Researcher: The target is a GNAT family N-acetyltransferase from Pseudomonadota: MTDYSCLLETPSVQVYQALRTGSGLSGKTDEAALRGLPNTLFAVQILHQSQPVGMGRVIGDGGCFFQVVDIAVLKAHQGKGLGKRIMGEILKYIEANVPESGYVSLIADGQAQDLYAQFGFVHTAPRSVGMAYRRPGEGA

The starting antibody Fv is: VH: QVQLKESGPGLVAPSQSLSITCTVSGFSLTSYDVNWVRQPPGKGLEWLGMISDDDSLAYNSALKSRLSISKDNSKSQVFLKMNSLHTDDTARYYCARVMRLSLDYWGQGTTLTVSS VL: DIQMTQSPASLSASVGETVTITCRASGNEELPVAWYQQKQGKSPQLLVYYDSKLADGVPSRFSGSGSGTQYSLKINSLQPEDFGSYYCQHGDYAPSTFGGGTKLEIK

Predicted complex (target, then binder):
Amino acid sequence: MTDYSCLLETPSVQVYQALRTGSGLSGKTDEAALRGLPNTLFAVQILHQSQPVGMGRVIGDGGCFFQVVDIAVLKAHQGKGLGKRIMGEILKYIEANVPESGYVSLIADGQAQDLYAQFGFVHTAPRSVGMAYRRPGEGA
Amino acid sequence: QVQLKESGPGLVAPSQSLSITCTVSGFSLTSYDVNWVRQPPGKGLEWLGMISDDDSLAYNSALKSRLSISKDNSKSQVFLKMNSLHTDDTARYYCARVMRLSLDYWGQGTTLTVSS
Amino acid sequence: DIQMTQSPASLSASVGETVTITCRASGNEELPVAWYQQKQGKSPQLLVYYDSKLADGVPSRFSGSGSGTQYSLKINSLQPEDFGSYYCQHGDYAPSTFGGGTKLEIK
Repeated sequence: MTDYSCLLETPSVQVYQALRTGSGLSGKTDEAALRGLPNTLFAVQILHQSQPVGMGRVIGDGGCFFQVVDIAVLKAHQGKGLGKRIMGEILKYIEANVPESGYVSLIADGQAQDLYAQFGFVHTAPRSVGMAYRRPGEGA
Repeated sequence: QVQLKESGPGLVAPSQSLSITCTVSGFSLTSYDVNWVRQPPGKGLEWLGMISDDDSLAYNSALKSRLSISKDNSKSQVFLKMNSLHTDDTARYYCARVMRLSLDYWGQGTTLTVSS
Repeated sequence: DIQMTQSPASLSASVGETVTITCRASGNEELPVAWYQQKQGKSPQLLVYYDSKLADGVPSRFSGSGSGTQYSLKINSLQPEDFGSYYCQHGDYAPSTFGGGTKLEIK
């Protein structure tokens, strides 16, 4: 039986949706995914027996601002170091491709902070804080 | 300031067990992985295993049946235990911290001699 | 476990020369590779992580490169303090492995 392997390729909309919801992240509409995925700067997928079981993406303008998004591992495959493997590929990309003065950020959910700190991400507080736009009526 | 320091028995007889303690400071064991590495005299580095920030474990497959790694987060200590020692286990034993998938800080190592 | 085949095992060179040390990973996985320097009687020290990124305080005469399963450490303009042993490491989460090492000696 084959172990895990990496595929450095943006996932399809169907794979993307499956990985988000199967990892415990909220879903995206098909329209959002169809519009967003082609604008990916870098992507990694983790495969098990040729099936995608994890992913990570970098988005941004390619120069000034970059964001790490969509770090996801299917629940059945969690606890096996795959998040660290995904982050390793992302940081290889960042170190090779982000120019001087490029700013790389992410929003860490809960316990994921400990993962990202091991790859050099630090809290920006108190100098700055993350803010999210809440649309009128959303979650009301 | 990040530091790691190994301490162990120095000399152990064959067939006995080894216990080495890695005491860390300047970082939390709940936030970083620690690896164990050994180096026999005049030879290269051999990865032994690791304990992760979330207590996940991995071992060198050739040694797995004899190795046990554990930690006490509150004491900032990581423990390496090896059973059924052979003279071939004579080596300098290191612990090291993982950062960016690499070993950025190493202890000075402690020498184990397995001899009757 | 992934095997790291490091070559050469031993290398003699003069101060001022340029040398290259190589590692090849078994399998097809593209994982980060790190390089370490060990001076005689000392603990290893990190030189390179993520294949090519220099650790803090490492002189720019050191450079790492690689892709796929092939990785190299290059040392330009050797200095007397560069003699010692060098190891690559394939940074898989577990299990991890070191190359067999390269002893760099003064000619």

Where do they meet?

Modeller: Mainly along the target's helical stretches Lys84 to Glu95 and Asp114 to Phe119. The heavy chain (HC) faces Lys84, Gln118 and Phe119, while the light chain (LC) covers Arg85 to Glu95. Numbering is sequential along each chain, and residues without HC or LC are the target's. All structures and binding effects here are computed, not measured.

Researcher: What do LC Glu29→Met and LC Asp51→Ser do?

Modeller: Together they are predicted to be damaging. These acids form salt bridges with Arg85 and Lys92, respectively, which neutral replacements cannot keep. The variant has no reliable pose, so the starting design remains the template, our best so far.

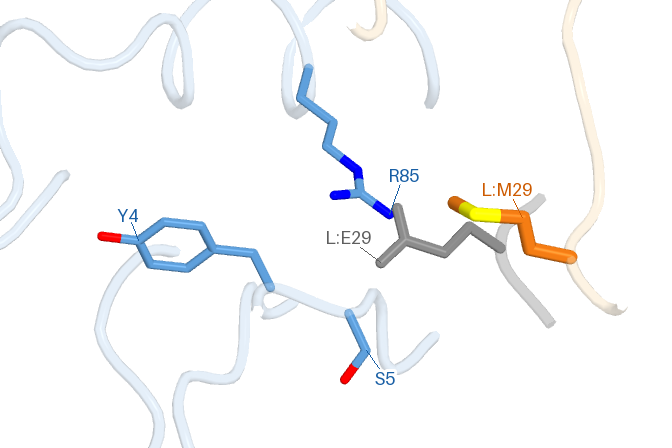
LC Glu29→Met near Tyr4, Ser5 and Arg85, with the old side chain gray, the new one orange and target residues blue. The close-ups each come from a single predicted structure, whose polar contacts are dashed; some don't hold up in repeat predictions, and the text doesn't count them.

Researcher: And HC Ser31→Val with HC Arg100→Leu?

Modeller: This pair is predicted to be damaging. Both original residues hydrogen-bond to Gln118 through backbone, and HC Arg100 lies against Phe119. The variant's placement is too uncertain to show what changes.

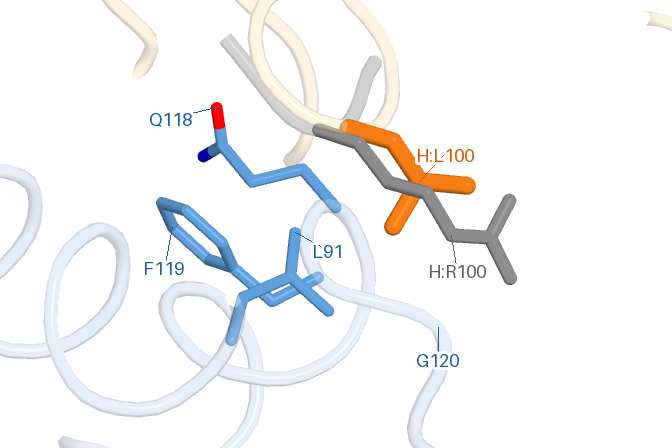
HC Arg100→Leu near Leu91, Gln118 and Phe119.

Researcher: What about HC Ser31→Tyr with HC Ser52→Gly?

Modeller: The prediction is damaging. A large ring replaces the serine beside Gln118, and CDR-H2 loses a side chain that grazes Lys84. Without a dependable pose, the cause stays open.

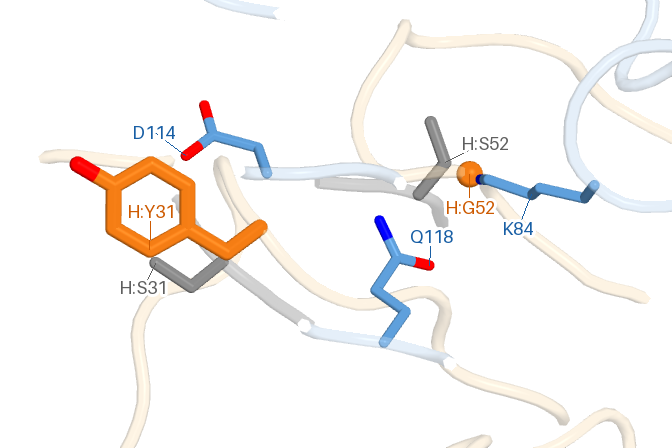
HC Ser31→Tyr and HC Ser52→Gly near Lys84, Asp114 and Gln118.

Researcher: How does LC Tyr50→Val fare?

Modeller: It is predicted to be advantageous and becomes the template. In CDR-L2, tyrosine rests against Leu91, Lys92 and Glu95. Valine gives up Lys92, but HC Arg100 now reaches Leu91. A compact side chain may let the surfaces fit better.

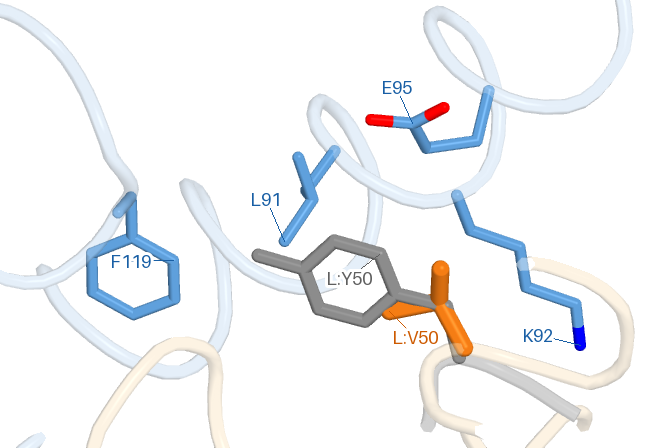
LC Tyr50→Val near Leu91, Lys92 and Glu95.

Researcher: And HC Arg100→Lys?

Modeller: It is predicted to be tolerated, with no real gain, so the template keeps arginine. Lysine, also long and positive, preserves the contacts with Leu91 and Phe119 and the backbone-to-backbone hydrogen bond with Gln118.

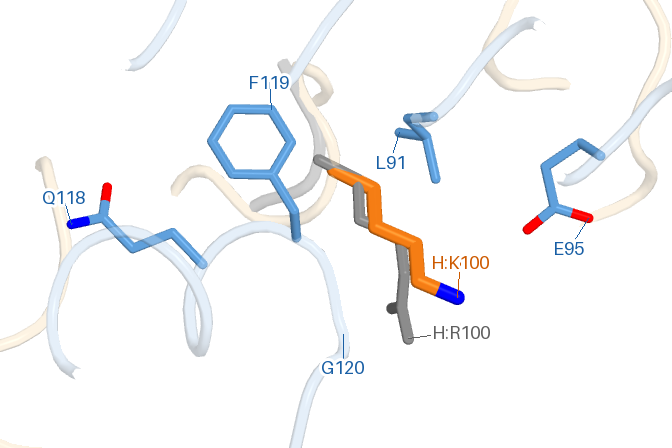
HC Arg100→Lys near Leu91, Gln118 and Phe119.

Researcher: What follows from HC Asp55→Gly with LC Lys53→Ser?

Modeller: The pair is predicted to be strongly advantageous, and both enter the template. HC position 55 has no lasting target contact either way. LC Ser53 trades lysine's salt bridge to Glu95 for a hydrogen bond, and framework residue LC Tyr49 now hydrogen-bonds to Glu95 too. HC Tyr32 gains contact with Gln118, while LC Asp51 loses its bridge to Lys92. Neither substitution can take sole credit.

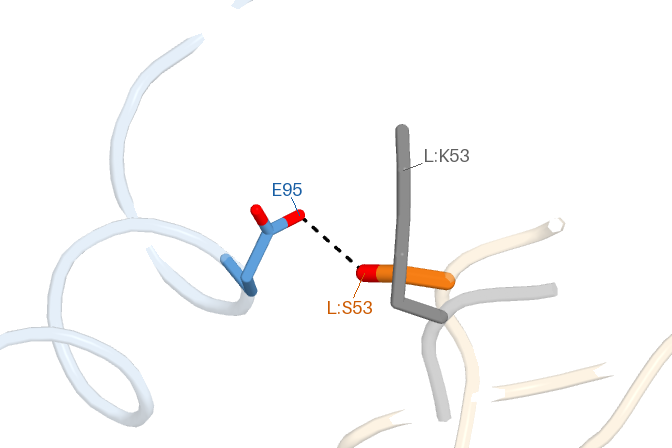
LC Lys53→Ser beside Glu95.

Researcher: What if this template takes LC Val50→Tyr?

Modeller: That reversal is predicted to be severely damaging. Valine touches Leu91 and Glu95, whereas tyrosine meets Gly88, Leu91 and Lys92 and hydrogen-bonds to the backbone of Gly88 and Glu89. Those added contacts do not explain the loss.

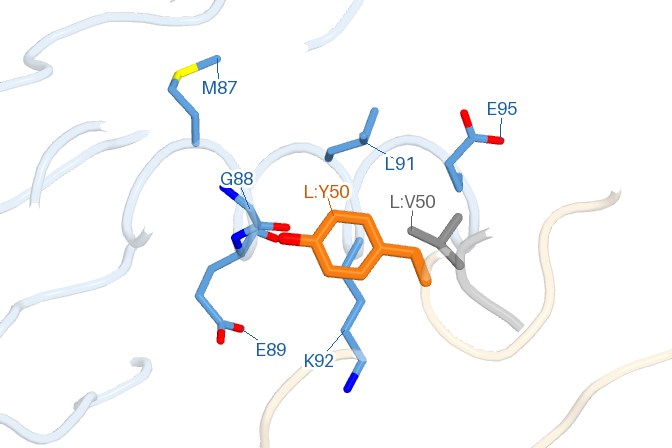
LC Val50→Tyr near Gly88, Glu89, Leu91, Lys92 and Glu95.

Researcher: And HC Arg100→Phe with LC Tyr93→Asp?

Modeller: Heavily damaging is the prediction, with no trustworthy pose. A rigid ring replaces the flexible chain lying against Leu91 and Phe119, and CDR-L3 loses a tyrosine that leans on Arg85 and hydrogen-bonds to it. Either change could be responsible.

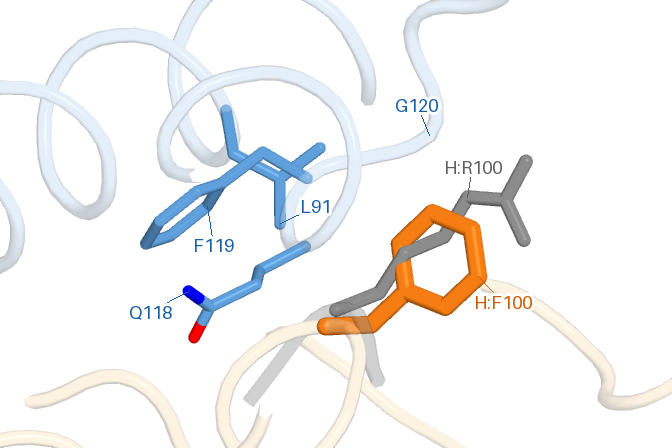
HC Arg100→Phe near Leu91, Gln118 and Phe119.

Researcher: How about HC Ser31→Lys with LC Pro32→Leu?

Modeller: These are predicted to be advantageous together and join the template. HC Lys31 keeps the backbone hydrogen bond to Gln118 and adds a salt bridge to Asp114. Where proline only brushes Lys92, LC Leu32 covers Gly88, Glu89 and Lys92. LC Asp51 regains its bridge and LC Tyr49 takes over Leu91 from LC Val50, though LC Ser53 loses its hydrogen bond. Both charge pairing and fuller packing plausibly help.

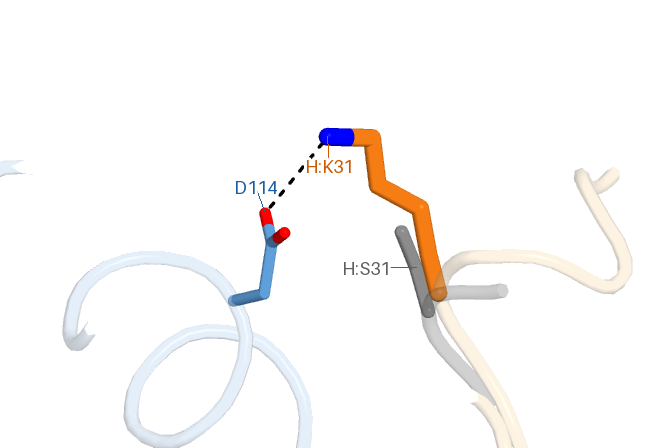
HC Ser31→Lys beside Asp114.

Researcher: What about HC Met99→Leu with LC Val50→Tyr?

Modeller: The combination is predicted to be damaging. HC Leu99 touches Gln118 as methionine does. Tyrosine extends beyond valine's Lys92 contact to Gly88, Leu91 and Glu95. New contacts form at Arg85, but HC Tyr32 leaves Gln118, and HC Arg100 loses Leu91 and its hydrogen bond to Gln118. The heavy chain may sit less well.

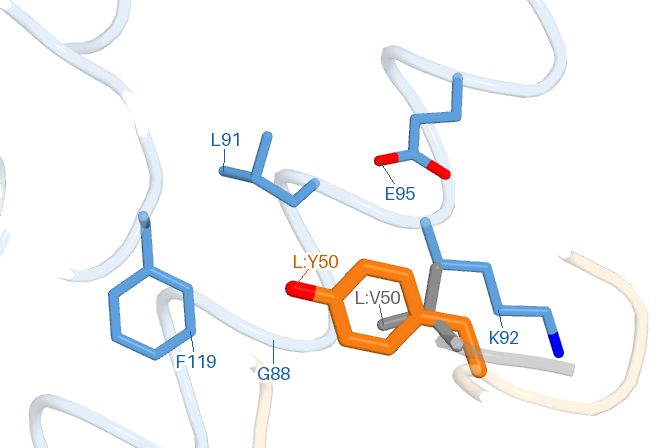
LC Val50→Tyr near Gly88, Leu91, Lys92 and Glu95.

Researcher: And LC Ser53→Arg?

Modeller: It is predicted to be damaging. Arginine turns serine's simple contact with Glu95 into a salt bridge, and LC Val50 gains Leu91 and Glu95. However, LC Tyr49 loses Leu91 and its hydrogen bond to Glu95, and LC Leu32 leaves Glu89. That hydrogen bond is also absent with LC Lys53, so long positive side chains may compete with the tyrosine.

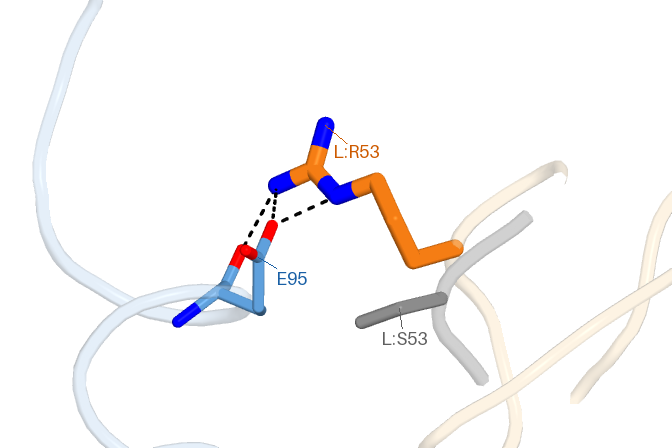
LC Ser53→Arg beside Glu95.

Researcher: What of LC Val50→Tyr with LC Ala94→Leu?

Modeller: A strongly damaging effect is predicted. Alanine skims Met1, while leucine finds no stable partner. Tyrosine adds Leu91 and Glu95, and LC Ser53 recovers its hydrogen bond, but HC Arg100 and LC Tyr49 lose Leu91, and LC Asp51 no longer rests against Lys92.

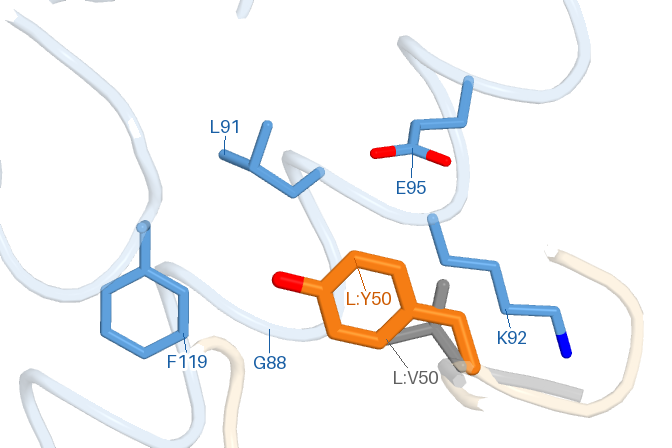
LC Val50→Tyr near Leu91, Lys92 and Glu95.

Researcher: And LC Glu30→Pro with LC Gly91→Leu?

Modeller: They are predicted to be tolerated, without improvement, so the template stands. Neither original residue consistently contacts the target. Proline just reaches Arg85 and leucine engages nothing, which probably explains the neutral result.

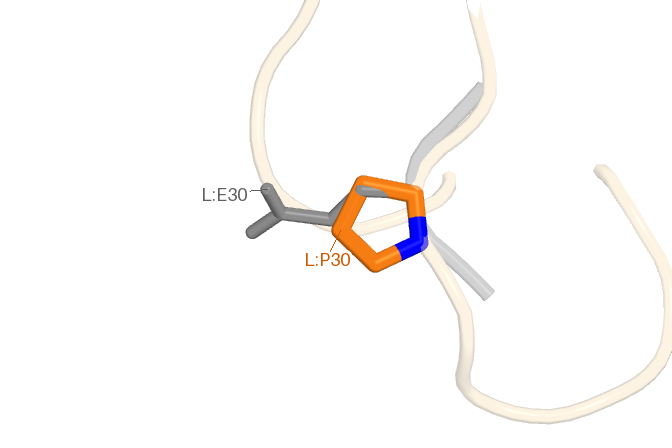
LC Glu30→Pro, with no target residue close enough to draw.

Researcher: What happens with HC Asp33→Trp and HC Leu101→Asn?

Modeller: The pair is predicted to be severely damaging, and no convincing pose emerges. Tryptophan cannot replace aspartate's salt bridge to Lys84, and polar asparagine is probably a poor substitute for leucine against Phe119. Their separate costs are unknown.

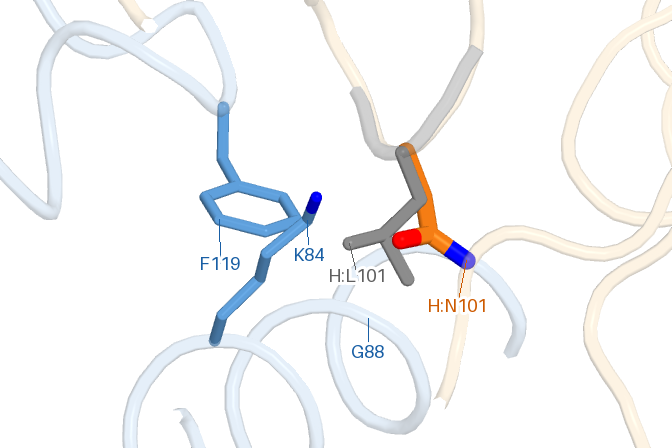
HC Leu101→Asn near Lys84, Gly88 and Phe119.

Researcher: And LC Val50→Tyr alone on the current template?

Modeller: It is predicted to be damaging. Tyrosine keeps Lys92 and adds Leu91 and Glu95, while HC Arg100 and LC Tyr49 lose Leu91 and LC Ser53 loses Glu95. The ring may crowd its neighbours, although the earlier single reversal fares badly without such losses.

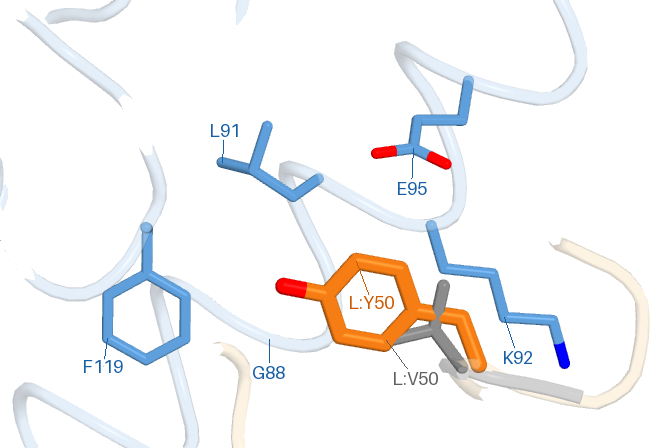
LC Val50→Tyr near Leu91, Lys92 and Glu95.

Researcher: Which design comes out best?

Modeller: The one carrying HC Ser31→Lys, HC Asp55→Gly, LC Pro32→Leu, LC Tyr50→Val and LC Lys53→Ser. It is predicted to be far better than the start, with moderate confidence in its interface. Its sequence is: VH: QVQLKESGPGLVAPSQSLSITCTVSGFSLTKYDVNWVRQPPGKGLEWLGMISDDGSLAYNSALKSRLSISKDNSKSQVFLKMNSLHTDDTARYYCARVMRLSLDYWGQGTTLTVSS VL: DIQMTQSPASLSASVGETVTITCRASGNEELLVAWYQQKQGKSPQLLVYVDSSLADGVPSRFSGSGSGTQYSLKINSLQPEDFGSYYCQHGDYAPSTFGGGTKLEIK

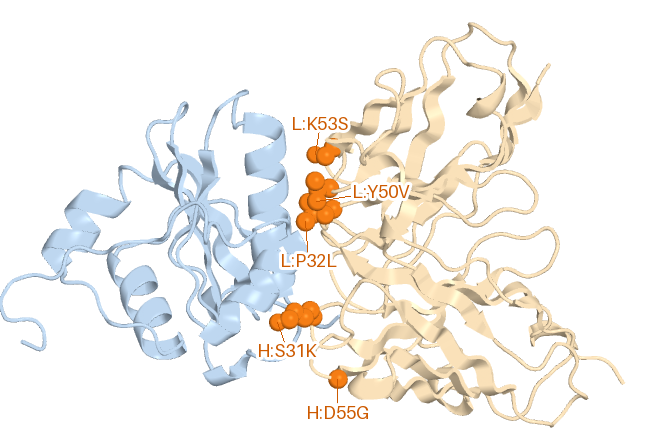
The final complex, with the target pale blue, the binder pale orange and side chains that differ from the start as orange spheres.

Researcher: So what does this target want?

Modeller: The predictions favor acids at HC 33 and HC 53 for Lys84 and at LC 51 for Lys92, with lysine at HC 31 for Asp114. Around Gln118, Phe119 and Leu91, they favor HC Tyr32, HC Met99, HC Leu101, and arginine or lysine at HC 100. Along Arg85 to Glu95, they favor LC Tyr93, LC Leu32 and LC Tyr49, with small side chains at LC 50 and LC 53. Much of this rests on paired substitutions or modelled contacts alone. The clearest things to avoid are tyrosine at LC 50 and arginine at LC 53, which offer more contact or a salt bridge yet are predicted to weaken the design.